# Tuning a nanobody against a Janthinobacterium DUF2867 protein

The nanobody covers a patch of strands flanked by helices and loops on a DUF2867 domain-containing protein from Janthinobacterium. This surface mixes greasy side chains with aspartates, arginines and histidines. Every structure and binding outcome here is computed rather than measured.

Target: MQAITFKARKAGLPPQAAIAPLYQGSDLADAYVVALPNAQAASMDMESLANALFGSQPGWAQKLMVLRDAIVARFGIKTATELTQGGGGRVGIFRIYAVTADEIIVGEDDSHLDFRLSMLRSPHDGAHGSLTLASAVHCHNWLGRAYIMVIRPFHKLIVRHTLSRAARRGFS

Starting nanobody: DVQLQASGGGSVQAGGSLRLSCVASQNISSFFEMGWYRQVPGSQRERVALITSSGTDYAGSVEGRFTISRDNAKNSIYLQMNNLKPEDSAVYYCRASGPLFYWGQGTQVTVSS

Computed backbone of the complex, before any changes:
Amino acid sequence: MQAITFKARKAGLPPQAAIAPLYQGSDLADAYVVALPNAQAASMDMESLANALFGSQPGWAQKLMVLRDAIVARFGIKTATELTQGGGGRVGIFRIYAVTADEIIVGEDDSHLDFRLSMLRSPHDGAHGSLTLASAVHCHNWLGRAYIMVIRPFHKLIVRHTLSRAARRGFS
Amino acid sequence: DVQLQASGGGSVQAGGSLRLSCVASQNISSFFEMGWYRQVPGSQRERVALITSSGTDYAGSVEGRFTISRDNAKNSIYLQMNNLKPEDSAVYYCRASGPLFYWGQGTQVTVSS
């Protein structure tokens, strides 16, 4: 009986996020927020929280990633397989750029676009605080912009579902 | 805020060489990646060369002719461009990335036949 409590909602772009300078001039910038379900999620380290969010995806999200990979491989954008074989620290397909007590920045740089995601935890909202996922994408060329135009509705769907699902599962 | 200043562009005849420089306002060892991009008016901006802690990468069209390098003491990266061709004419931009990413203003390279 908690589905309404843990439904991700669109939010304003958080000005306190470390990626805030990227909001201006971006080809896509948005944020979604979900209430944290328990004290463990409110206190766990941000890398563990990000792994709970991005490390396991439902089958339909995996199929969307396969479609994305087929499209991006044709245009020289890195596939999910290529990204997971890259060096350095990662959460799922994303490279880790910074970690603090309450924020983790992940993303990737590619030939057609660059993106950053901020997972920002706040002690406000709800009994255990909230988690905001802010996204900023900057395209280098029209191929990147065309890709973003196509995937924008799926981005909204995937982000909302992923946040809601993680919260309902307790970020386990 | 990080600022990147690109310079070294100019006009040269085909077969000639130029060396581009990009100076950062902060320590470049803190960036995950730096590189050079180029754009011809009316065309797409394309990646030319990258440098990271794990090495370098080049676009196929410039491999063997262009060399990217880094000098941490001068907070600079360079692009040595040899055997220039008219199709290399473009505005060249440097870029640095980490948690944030930054672009330089660009420097014009013109290769005449």

Numbering runs sequentially along each chain, not by an antibody scheme. Mutations are always in the binder, and each variant is built on and compared with the running best, initially the starting nanobody.

## 1. P99I

P99I makes essentially no predicted difference. In the binder's CDR3, proline lies against target Y97 and A98, with a backbone hydrogen bond to target R116. Isoleucine preserves all this and reaches target A18, apparently to little benefit. The running best stays.

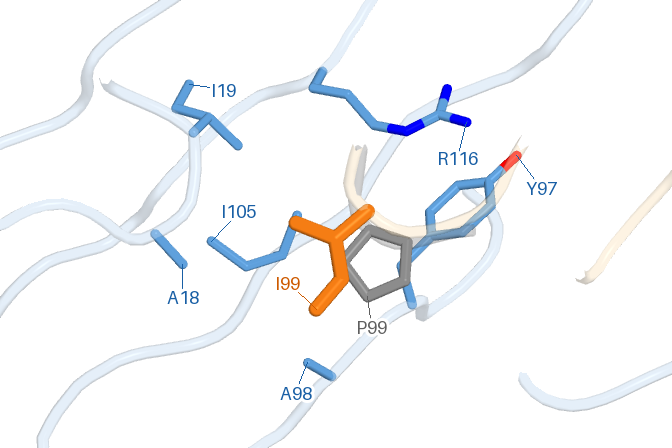
P99I beside target A18, Y97, A98 and R116, with the old side chain gray, the new one orange and target residues blue. In every panel, a dashed line is a polar contact in that particular model; some don't hold up in repeat predictions, and the text doesn't count them.

## 2. P99L/L100I/F101E

P99L/L100I/F101E brings a large predicted loss, with no reliable placement on the target. Originally, binder L100 touches target I19, P21 and L22, while binder F101 rests against target L22, D114, R116 and H138. Swapping that ring for an acid near an aspartate may be costly, though the mutations cannot be separated.

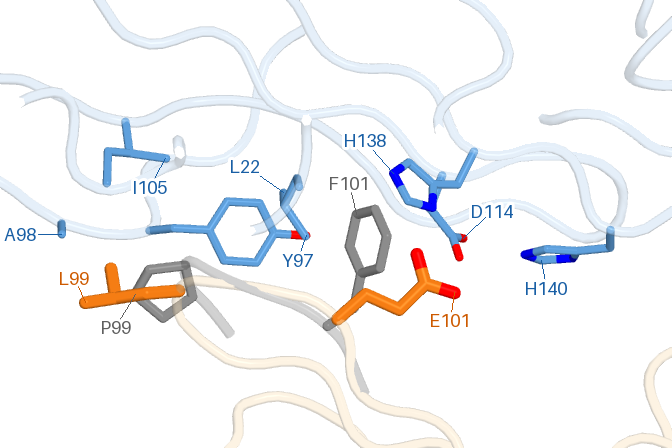
P99L and F101E overlaid on the earlier pose, near target L22, Y97, D114 and H138.

## 3. S97N/G98T

With S97N/G98T, the predicted loss is large. Binder S97 normally hydrogen-bonds to target D109, and the backbone of binder G98 to target R116. Both replacements are bulkier and might crowd the loop, but the binding mode is too uncertain to tell.

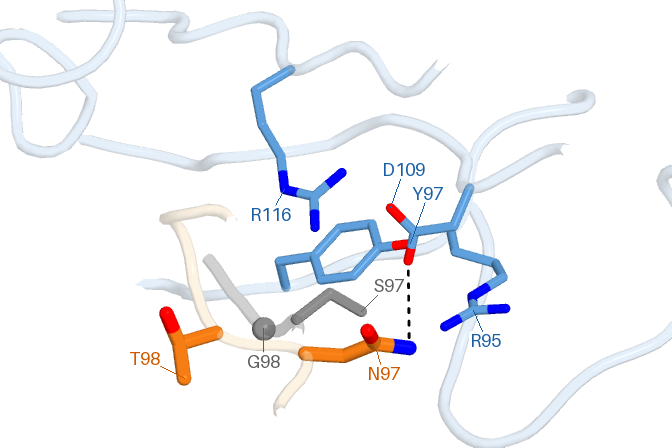
S97N and G98T near target R95, Y97, D109 and R116.

## 4. F32Y/R95Q/P99Y

F32Y/R95Q/P99Y gives a steep predicted loss and no trustworthy pose. Binder F32, in CDR1, ordinarily leans on target R95 and Y97, and the binder's own R95 forms salt bridges with target D109 and D114. Neutral glutamine cannot replace that charge pairing, although either tyrosine could also contribute.

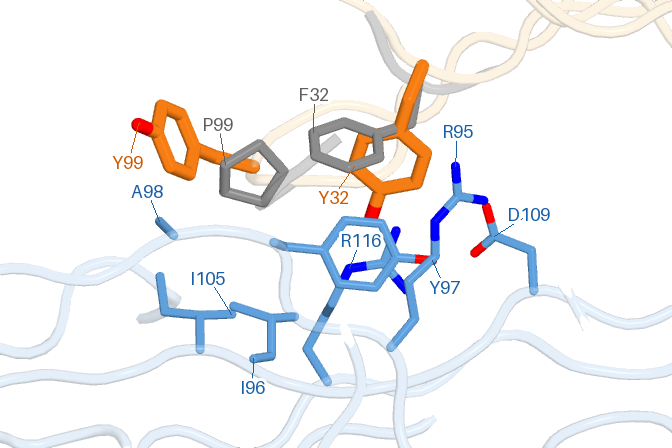
P99Y and F32Y overlaid on the earlier pose, near target R95, Y97, A98 and R116.

## 5. S97N/P99I

A large predicted loss follows S97N/P99I, and the model cannot settle on a complex. Since P99I alone is neutral, suspicion falls on asparagine replacing the serine that bonds to target D109, at least among these neighbors.

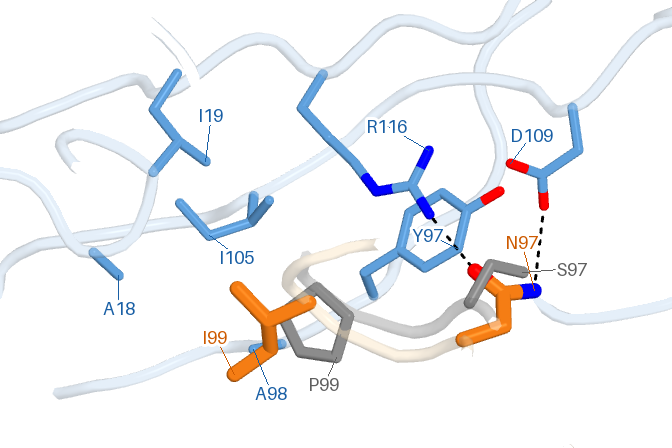
P99I and S97N near target A18, Y97, D109 and R116.

## 6. F32Q/G98V/L100S

F32Q/G98V/L100S produces a heavy predicted loss, leaving the docking unresolved. Polar side chains replace the ring against target Y97 and the leucine against target P21 and L22, while valine adds bulk to CDR3. Reduced hydrophobic contact is a plausible cause.

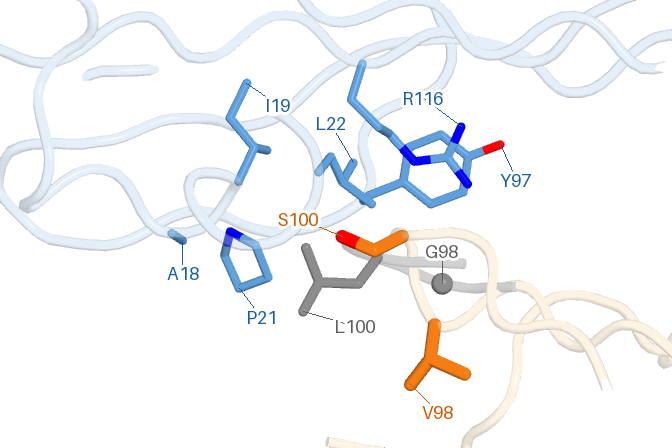
L100S and G98V overlaid on the earlier pose, near target P21, L22, Y97 and R116.

## 7. L50W/R95K/P99I

L50W/R95K/P99I yields a predicted gain and becomes the running best. Binder K95 keeps the salt bridge to target D114, gives up the one to D109, and avoids arginine's close approach to the positive target R116. Binder I99 touches target A18 and A98 but leaves Y97. Position 50, in CDR2, makes no lasting contact before or after. Reduced repulsion may help, but the credit cannot be divided.

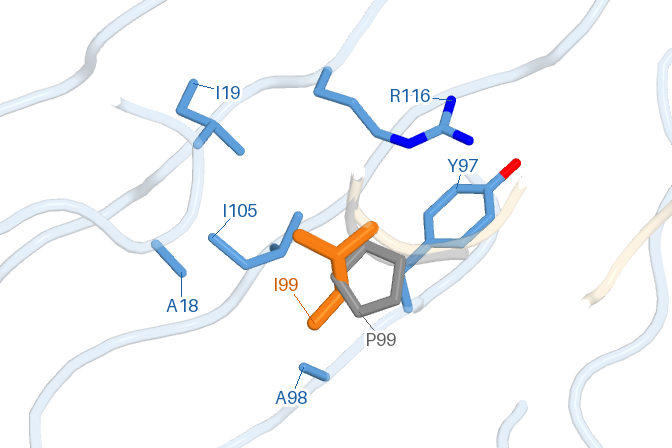
P99I near target A18, Y97, A98 and R116.

## 8. S97N

S97N delivers a predicted gain and is carried forward. Where serine bonds only to target D109, asparagine nestles against it and also hydrogen-bonds to target D114. Its amide suits these carboxylates.

This design differs from variant 5 only by L50W/R95K, so context matters. Perhaps the slimmer lysine leaves room for asparagine at the aspartates.

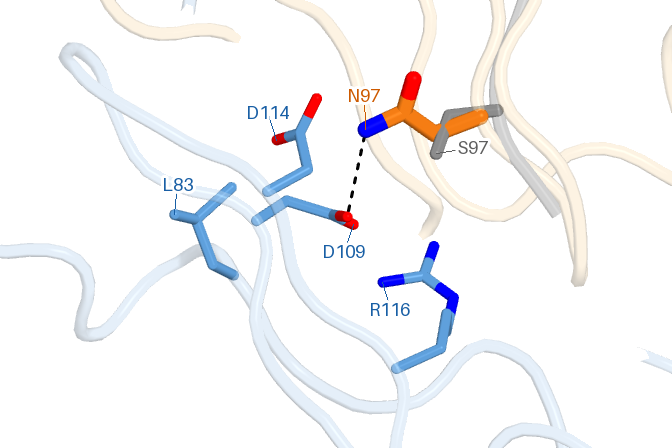
S97N near target D109, D114 and R116.

## 9. S54T/G98T

S54T/G98T results in a predicted gain, and both mutations join the running best. Position 54, in CDR2, remains without steady contact, and T98 retains glycine's backbone bond to target R116. Elsewhere, binder F32 picks up contact with target R95, and framework Y37 bonds to the backbone of target D110. The benefit may be indirect, perhaps through loop shape, and neither mutation is tested alone.

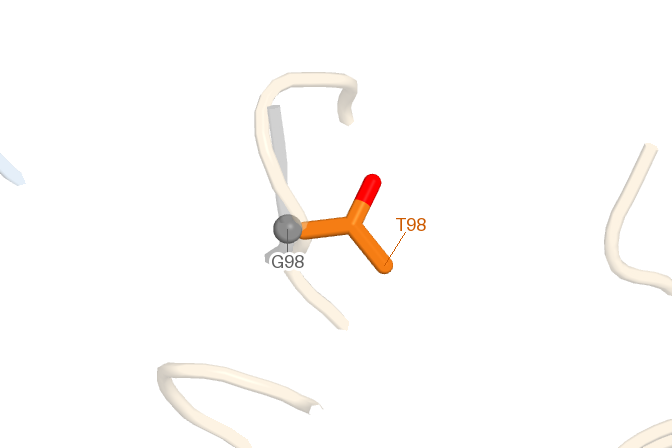
G98T, with no target residue close enough to be drawn.

## 10. W50Q/L100Q/F101Y

For W50Q/L100Q/F101Y, the predicted loss is severe and no dependable pose emerges. Binder W50 has no regular target contact to lose. However, glutamine puts a polar group where leucine meets target P21 and L22, and tyrosine adds a hydroxyl to a ring already surrounded by target residues. Either could disrupt packing.

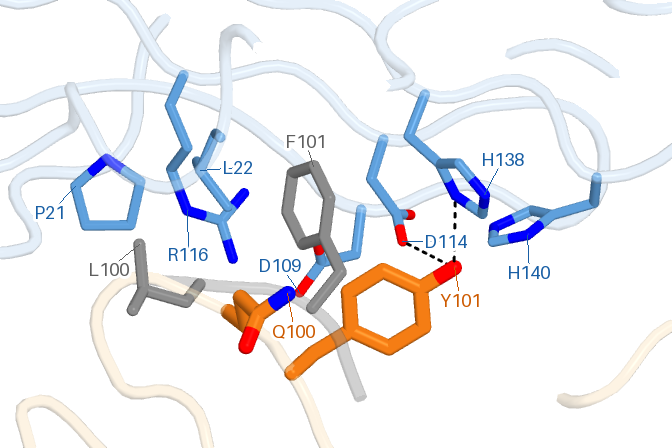
F101Y and L100Q near target P21, L22, D114, R116 and H138.

## 11. F32Y/T98N

F32Y/T98N causes a large predicted loss. Binder Y32 still lies against target R95 and Y97, adding a hydrogen bond to the latter's backbone, and binder N98 keeps the backbone bond to target R116. Yet binder Y37 loses its hydrogen bonds to target D110 and H140. A new local bond may come at the expense of fit elsewhere.

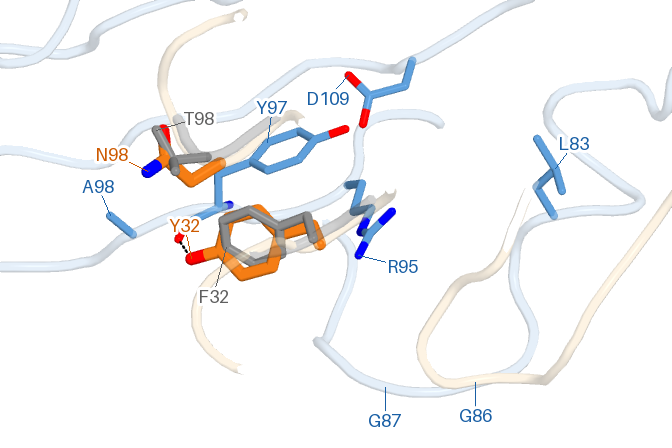
F32Y and T98N near target R95, Y97, A98 and D109.

## 12. N97D/L100E

N97D/L100E leads to a major predicted loss, with no convincing complex. Aspartate replaces the amide that donates hydrogen bonds to target D109 and D114, inviting repulsion. Glutamate brings charge to the nonpolar target P21 and L22. Both look mismatched, though their shares are unknown.

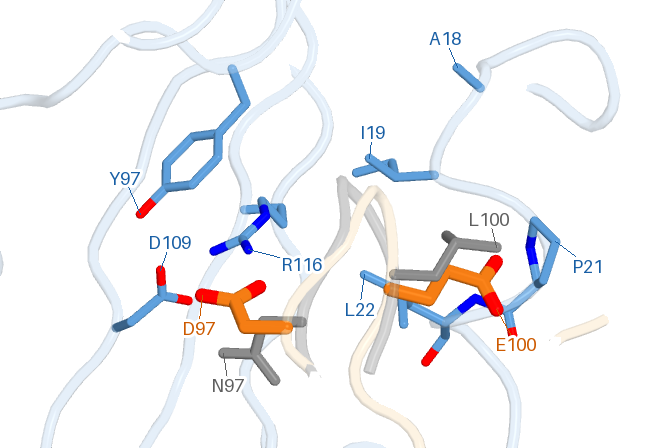
N97D and L100E overlaid on the earlier pose, near target P21, L22, D109 and R116.

## 13. S53T

S53T leaves predicted binding about level and is not kept. In CDR2, serine has no persistent contact, whereas threonine hydrogen-bonds to target R95. Meanwhile, binder Y37 loses its bond to the target D110 backbone, so the changes may cancel.

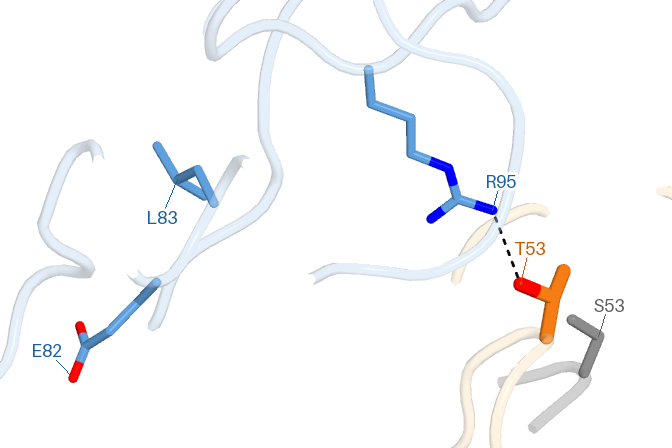
S53T near target E82, L83 and R95.

## 14. N97F

N97F alone incurs a large predicted loss, and the pose becomes uncertain. Phenylalanine cannot reproduce asparagine's hydrogen bonds to target D109 and D114, and it probably crowds this charged spot.

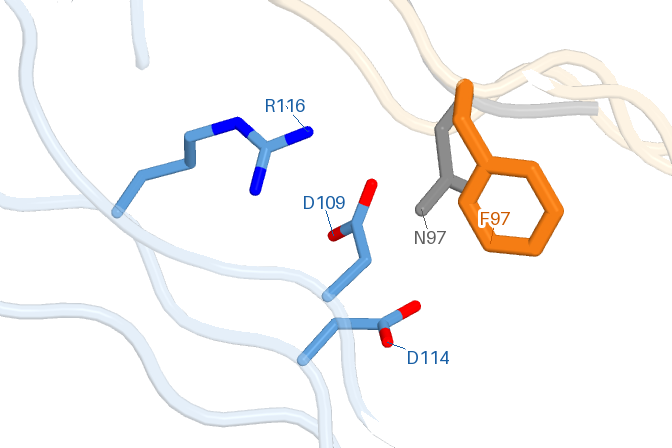
N97F near target D109, D114 and R116.

## 15. D57N/K95G/L100V

D57N/K95G/L100V shows a sharp predicted loss, with no credible docking. Glycine removes the lysine that pairs with target D114 and rests on target H140, while valine shortens the reach toward target P21 and L22. Binder D57, in CDR2, has no stable contact, making the CDR3 mutations likelier causes.

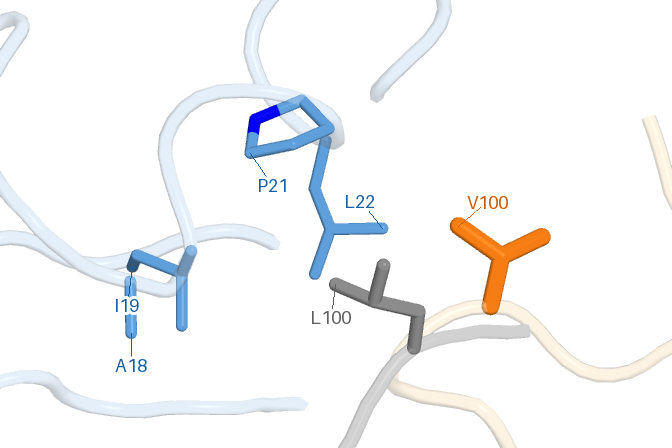
L100V near target A18, I19, P21 and L22.

## 16. F32N

The predicted loss from F32N is large. Phenylalanine sits against target R95 and Y97, but asparagine only grazes target Y97, D109 and R116. The nanobody shifts: its Q44 leaves target N141 and W142 for R145, its Y37 loses the bond to target D110, and its E33 approaches the similarly charged target D114. The ring seems to hold the whole binder in position.

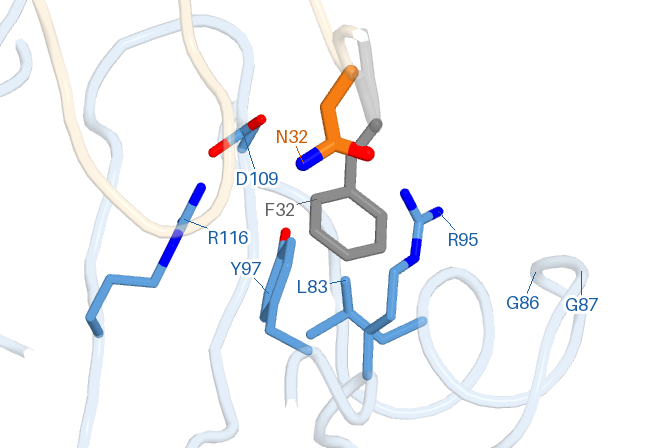
F32N near target R95, Y97, D109 and R116.

## 17. F32L/F101S

F32L/F101S ends in a large predicted loss without a well-defined pose. Leucine lacks the flat face that meets target R95 and Y97, and serine is probably too small to fill the space among target L22, D114, F115, R116 and H138. Either lost ring could be responsible.

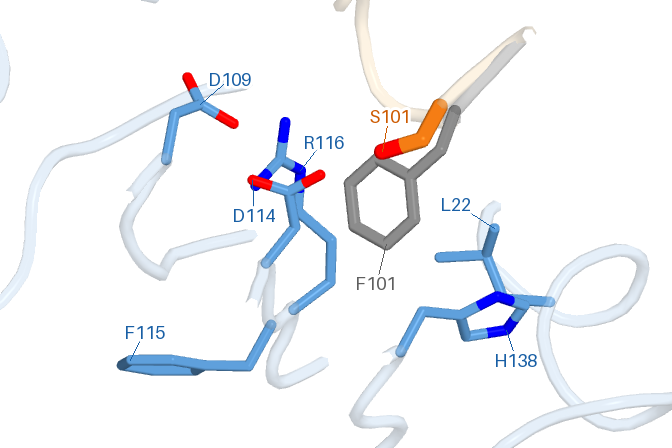
F101S overlaid on the earlier pose, near target L22, D114, F115, R116 and H138.

## What this target wants

The overall best is variant 9, carrying L50W/S54T/R95K/S97N/G98T/P99I. It shows a large predicted gain over the start, with a confidently modelled interface.

Final nanobody: DVQLQASGGGSVQAGGSLRLSCVASQNISSFFEMGWYRQVPGSQRERVAWITSTGTDYAGSVEGRFTISRDNAKNSIYLQMNNLKPEDSAVYYCKANTILFYWGQGTQVTVSS

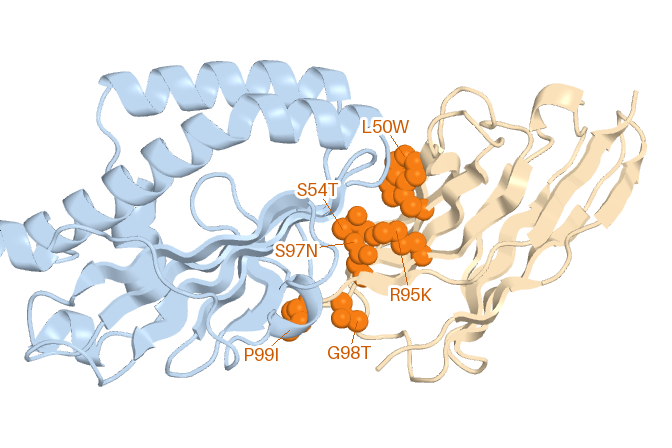
The final complex, with the target pale blue, the binder pale orange and side chains that differ from the start as orange spheres.

The predictions favor a positive charge at binder position 95 and a small hydrogen-bond donor at 97, facing the target's acidic D109 and D114. Lysine with asparagine does best, though asparagine helps only after L50W/R95K. Binder positions 98 and 99 hold target R116 through their backbones, and threonine and isoleucine fit there in the final context.

Around this polar center, the models favor hydrophobic packing: binder F32 on target R95 and Y97, binder L100 on target P21 and L22, and binder F101 between target L22 and H138. Evidence for the last two comes only from combined mutations. The framework contributes too, with Y37 and W103 at target H140, Q44 and R45 around target N141, and R47 at target D110 and S111.

The predictions argue against removing the charge at binder 95, placing an acid or bulky ring at 97, and making the hydrophobic anchors smaller or more polar. An extra hydrogen bond offers no predicted advantage here when existing ones are lost with it.